The target was an SRPBCC domain-containing protein from Nisaea: MTLTFLKSPRGADPVVVEGRFKVPPERLFRAWTTPEDLLNWFGGDNMLETAKVDLRTGGSWHFTFEEKDGTRDVLHGEYLEVEAPSRLVFSWRHHKLTEAGRGEDTPASEVTLTFEADGEETFMRLVHRHVESEGSRSNIGGGWEASFSKIRALVEETATETAPLETA

The starting binder was a nanobody, numbered here sequentially along its chain: EVQLVESGGGLVQAGGSLRLSCAASGFTPGVKSNGWYRQAPGKQRVVVASISRRGRTFYANSVKGRFTISRDNAKNTVYLQMNSLKPEDTAVYYCARKDTEGWYFFQSWGQGTQVTVSS

Backbone model:
Amino acid sequence: MTLTFLKSPRGADPVVVEGRFKVPPERLFRAWTTPEDLLNWFGGDNMLETAKVDLRTGGSWHFTFEEKDGTRDVLHGEYLEVEAPSRLVFSWRHHKLTEAGRGEDTPASEVTLTFEADGEETFMRLVHRHVESEGSRSNIGGGWEASFSKIRALVEETATETAPLETA
Amino acid sequence: EVQLVESGGGLVQAGGSLRLSCAASGFTPGVKSNGWYRQAPGKQRVVVASISRRGRTFYANSVKGRFTISRDNAKNTVYLQMNSLKPEDTAVYYCARKDTEGWYFFQSWGQGTQVTVSS
């Protein structure tokens, strides 16, 4: 049994992940662009330690995961297109950060996100291309699939929006 | 090869409690992030709760305040305490575990345990 967001074969190029969400496009766009939301859903069960976002074309984004031994994985890139609330395109690089310094970046890959309104739902589609190795594509596909499950849990099942429900 | 075994499911009346366990064996040392997921009939599997390597927790809004994820690293076991259960919590519950480092990750899954909440 799978999460069913991943639509491309595991390891294929490009990686394609998509799903329908019972929220408007603006809510999904916010989930992808707000550090507080990103800290809660990005990366599946191993959540981000830090998230920085300069949301503009040419702006940068920079996310870290803490690893064992104080090593960090750093994911980072540049926003190539920012069209709220329907489209987001960004480059993607990864390196390790250790006591010895910054490791070498991966070659840049590219993520395209689209959000299409359909009544009270939104169809979200992610295409991640130019990831060079089959192993990396397989891992990235699993990561996006787990992340889509958390996005759904974050956005669709809202806790009480008002604090007052002490009453029956 | 990582093997995950869920236990603790069953039938319970609304308002009741269950504690799910997920024991892991045969794993390589690494990041030990864990998650609980559920799949209701005719629906996709969705995350219920997560716990990161450093112990930071996430809960789906539908279970916040009612469910608690916890982990005993010495026993390689993750738990889900489910209180104030509702009929909509009826699902097969799966545990997941990530042992590899970094954002690139592969999750291992258990075979699932049925939780049924009667009204």

In the starting complex, the binder's CDR3 loop placed W103 among target F42, F65, W92, G143 and W144, a largely aromatic pocket. CDR2 met a more polar patch around target E66 and K68, while the framework lay against the helix bearing target S149 and A153. All structures and binding effects described here were predicted by computation, and none was measured.

## Variant 1: S52N/Q107I

S52N/Q107I was predicted to impair binding severely. Binder S52 in CDR2 had only grazed target D45 and M47, and Q107 in CDR3 had no stable partner. The variant could not be placed reliably, which these sparse contacts did not explain. The starting design remained the template.

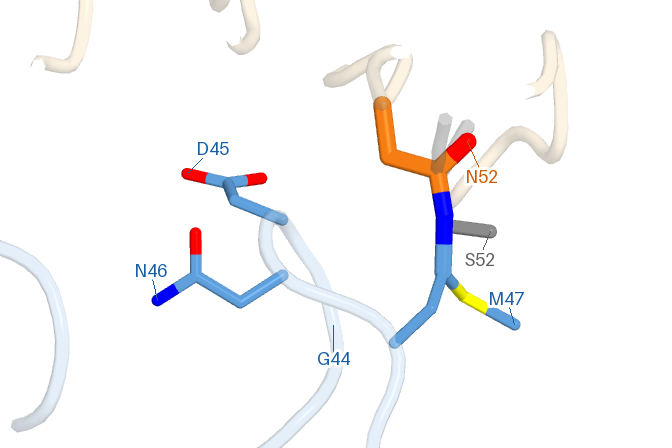
S52N is shown near target D45, N46 and M47, with the old side chain gray, the new one orange and target residues blue. Dashes in these pictures mark polar contacts in a single prediction; the text follows the consensus of the predictions, so the two can differ.

## Variant 2: T100W

T100W gave a large predicted loss and was discarded. The CDR3 threonine had made no lasting contact, and the tryptophan variant had no dependable binding mode. The bulky ring may have been hard to accommodate in this template.

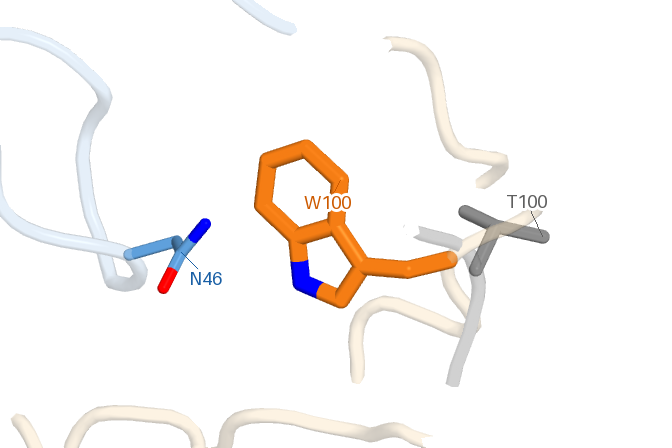
T100W is shown beside target N46.

## Variant 3: R56I

Predicted binding was much weaker with R56I. This CDR2 arginine had hydrogen-bonded to the backbone of target L39 and rested against target M47. An isoleucine side chain cannot donate that bond, perhaps explaining why no convincing complex emerged. The template kept R56.

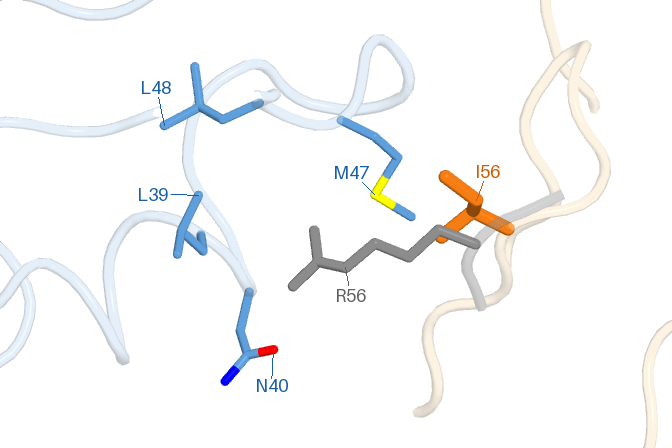
R56I is shown with target L39, N40, M47 and L48.

## Variant 4: K32D

K32D was expected to enhance affinity. The CDR1 lysine had lacked a steady partner, whereas aspartate lightly touched target K68, suggesting that negative charge suited this neighborhood. Elsewhere, binder R54 gained a salt bridge to target E49, and binder W103 a backbone hydrogen bond to target E67. This variant became the template.

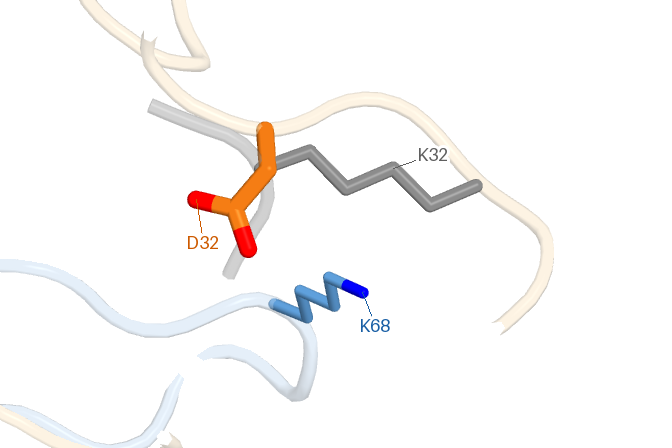
K32D is shown beside target K68.

## Variant 5: P29V/S52N

P29V/S52N left predicted binding essentially unchanged. In CDR1, valine lost proline's faint contact with target K68. Binder N52 stayed against target M47 and added a hydrogen bond to target E49, but binder R54 lost its salt bridge to that glutamate. These changes may have offset each other, and neither replacement was kept.

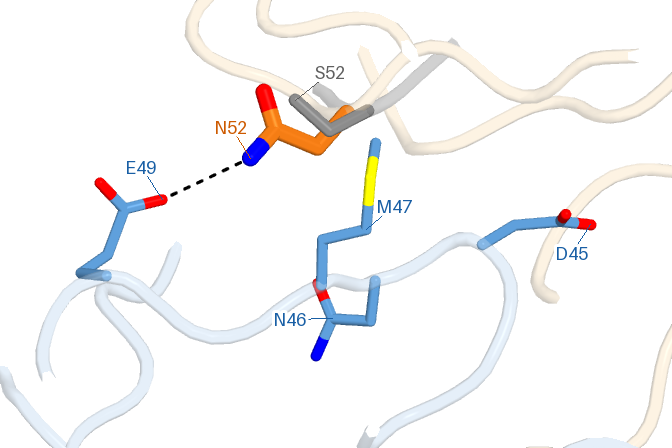
S52N is shown with target D45, N46, M47 and E49.

## Variant 6: N34R

N34R was predicted to impair binding and was set aside. The CDR1 asparagine had brushed target D45, but arginine formed no stable contact, despite its complementary charge. Binder S50, R56 and F58 lost packing against target D45, L39 and L154, respectively, so the longer side chain may have disturbed the surrounding fit.

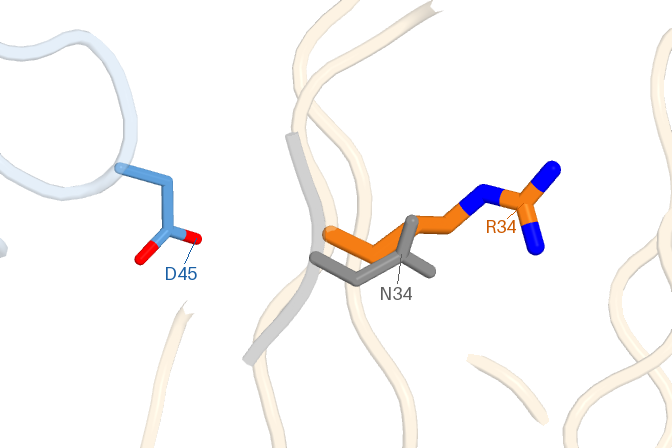
N34R is shown beside target D45.

## Variant 7: W103F/Y104E/F105Y/F106Y

W103F/Y104E/F105Y/F106Y, all in CDR3, produced a predicted gain. Binder F103 gave up tryptophan's hydrogen bonds to target E67 and H94 but added packing against target F42, G43, G143 and W144. Binder E104 lay against target S136, N139 and I140, while Y106 preserved its position's contact with target N139.

Binder Y105 left target D45, covered target G142 and G143, and formed a main-chain hydrogen bond with target N139. Glycines leave a helix surface open to flat rings, which plausibly helped, although no single replacement could be credited. All four entered the template.

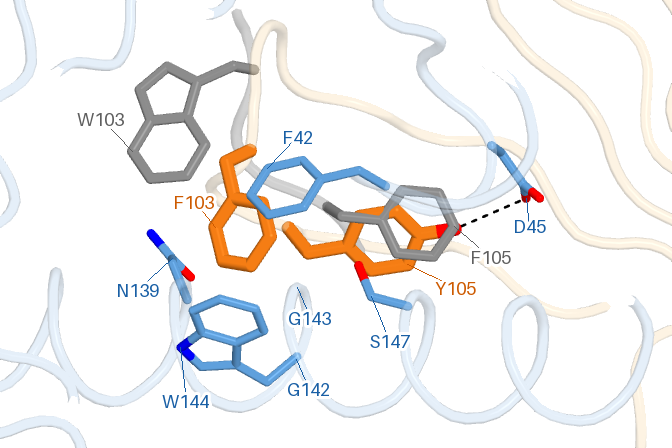
W103F and F105Y are shown with target F42, D45, N139, G142, G143 and W144.

## Variant 8: N34Y/R53E

N34Y/R53E was expected to reduce affinity. In CDR2, E53 turned a like-charge encounter with target K68 into a salt bridge, while binder Y34, like asparagine, only skimmed target D45. These apparently favorable contacts did not account for the result, and the template was unchanged.

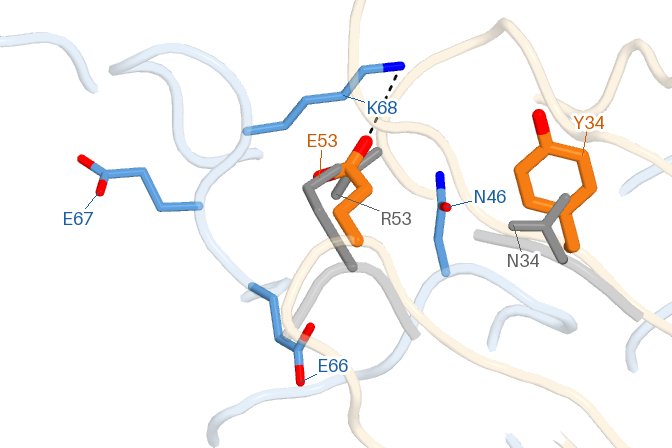
R53E and N34Y are shown with target N46, E66, E67 and K68.

## Variant 9: D32Y/K98H/F103W/Y106T

Predicted binding was weaker with D32Y/K98H/F103W/Y106T, which was not retained. Binder Y32 lost the salt bridge that aspartate had by then formed with target K68, and binder T106 scarcely reached target N139. Binder H98 and W103 kept their predecessors' partners. The lost charge pair and reduced packing were possible causes, but neither was isolated.

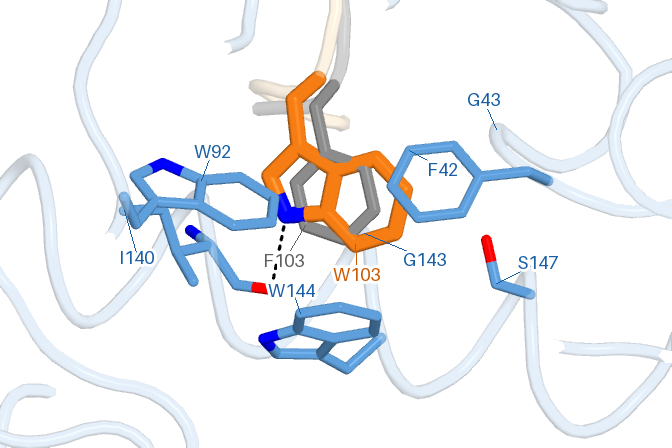
F103W is shown among target F42, G43, W92, I140, G143 and W144.

## Variant 10: S52R/R54H/R56M/E101T

S52R/R54H/R56M/E101T brought a predicted loss. The binder shifted, and all three replaced CDR2 positions disengaged, giving up packing against target M47 and salt bridges to target E49 and E66. In CDR3, T101 removed a negative charge near target D73 but made only glancing contacts. Losing the CDR2 network probably outweighed any relief, and the template stood.

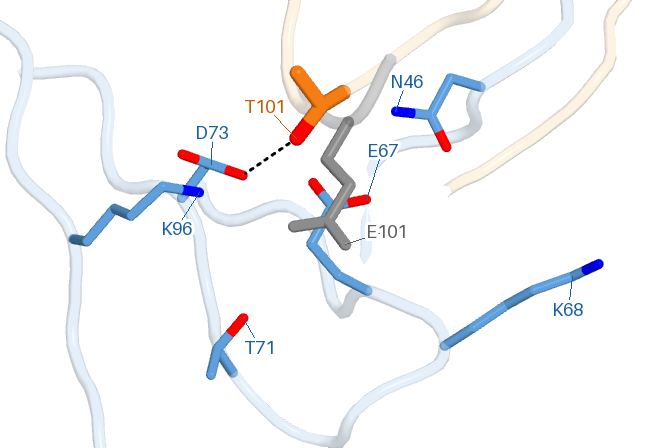
E101T is shown with target N46, E67, K68, D73 and K96.

## Variant 11: F103M/Y105K

F103M/Y105K was expected to reduce affinity sharply and was dropped. Binder F103 had occupied the aromatic pocket and Y105 had covered the adjacent helix, but neither new residue held any steady contact. Flexible chains, one of them charged, were apparently poor substitutes for this pair of rings.

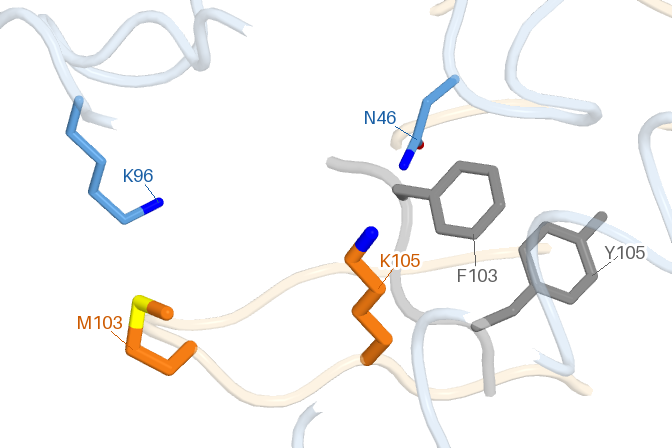
F103M and Y105K are shown near target N46 and K96, with the old binder superimposed on the new pose.

## Variant 12: R53P/R54Y

R53P/R54Y caused a large predicted loss, with no reliable placement of the binder. Binder R53 had touched target K68, while R54 had paired with target E49 and made a backbone hydrogen bond to target E66. Removing both positive charges, or constraining CDR2 with proline, may have undone this patch. The template kept both arginines.

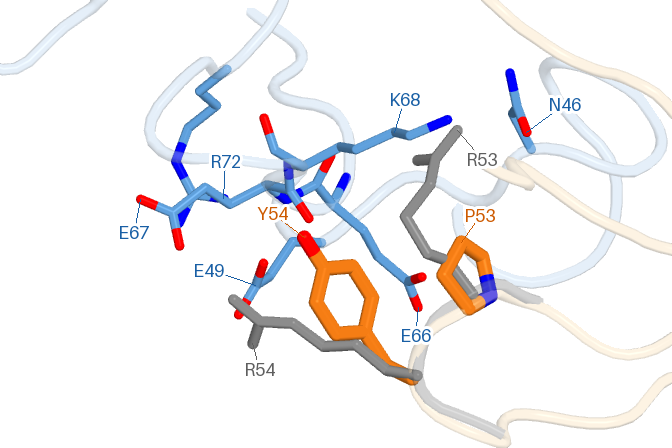
R54Y and R53P are shown near target E49, E66, K68 and R72, with the variant superimposed on the earlier pose.

## Variant 13: S52N/Q107P

S52N/Q107P was predicted to improve binding. Binder N52 exchanged serine's hydrogen bond to target E66 for bonds to target E49 and the M47 backbone. Binder P107 lost glutamine's bond to target D45, while binder R53 moved from target K68 into a salt bridge with target E67.

S52N had brought no predicted gain in variants 1 and 5, so the benefit presumably depended on proline or on the altered template. Both replacements were carried forward.

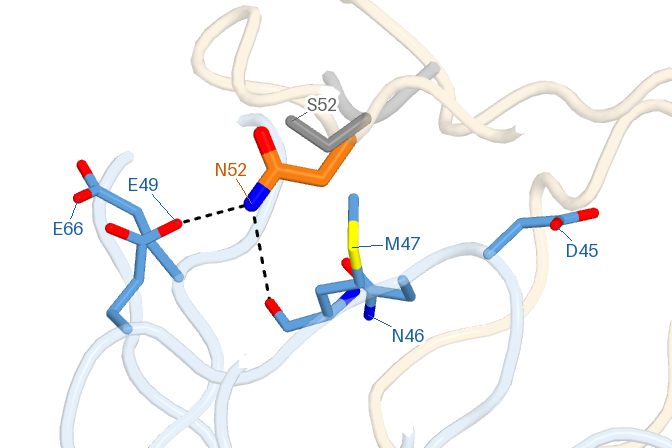
S52N is shown with target D45, N46, M47, E49 and E66.

## Variant 14: T100W/E101R

With T100W/E101R, predicted binding was weaker. Binder W100 found a contact with target K68, but R101 lost glutamate's salt bridge to target K96 and only grazed target N46, E67 and D73. The charge reversal may have cost more than the ring supplied. The pair was not adopted.

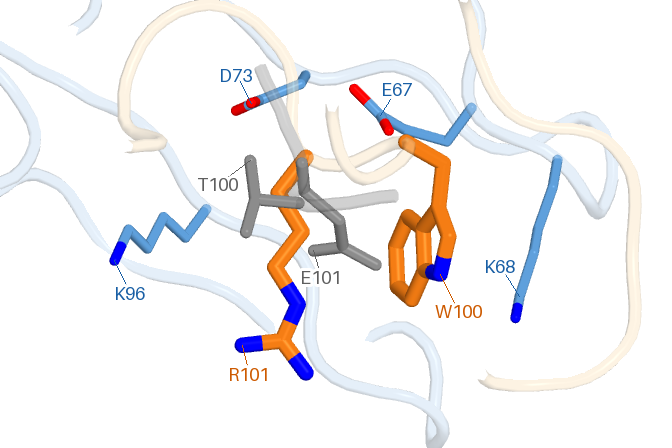
E101R and T100W are shown with target E67, K68, D73 and K96.

## Variant 15: K98D/T100W

With K98D/T100W, predicted binding was stronger. In CDR3, D98 gave up lysine's contact with target N46. The binder shifted, and W100 lay across target G43, G44, D45, G143 and A146, where threonine had made no steady contact. Framework Q44 also gained packing against target L3 and F5.

Since T100W had accompanied predicted losses in variants 2 and 14, K98D may have allowed the ring to reach this glycine-rich surface. Both replacements were kept.

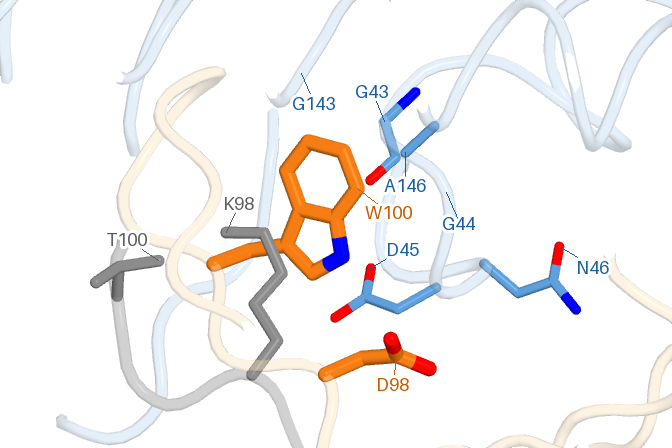
T100W and K98D are shown with target G43, G44, D45, N46, G143 and A146.

## The resulting design

Variant 15 was the best overall, with far stronger predicted binding than the starting nanobody. It carried K32D/S52N/K98D/T100W/W103F/Y104E/F105Y/F106Y/Q107P.

Its sequence was: EVQLVESGGGLVQAGGSLRLSCAASGFTPGVDSNGWYRQAPGKQRVVVASINRRGRTFYANSVKGRFTISRDNAKNTVYLQMNSLKPEDTAVYYCARDDWEGFEYYPSWGQGTQVTVSS

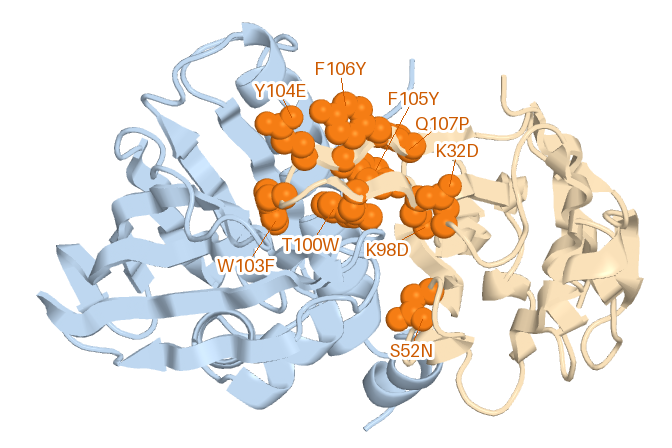
The final complex is shown with the target pale blue, the binder pale orange and side chains that differ from the start as orange spheres.

The predictions favored an aromatic CDR3, with F103 in the target's hydrophobic pocket, Y105 over target G142 and G143, and Y106 alongside E104 at target N139. Binder W100 extended this surface, but was favored only in the variant that also carried D98.

Around that core, the preferred binder had an acidic residue at position 32 facing target K68, asparagine at 52 against target M47, and arginines at 53 and 54 near target E66. Binder Q44, V46, V47, F58, A60 and N61 supported the interface along the helix bearing target S149 to L154.

The predictions argued against replacing the binder's rings at 103 and 105 together with flexible chains, removing its CDR2 arginines, including R56, or placing a large residue at its position 34. A new salt bridge did not guarantee a predicted gain, and the value of a replacement appeared to depend on the residues that accompanied it.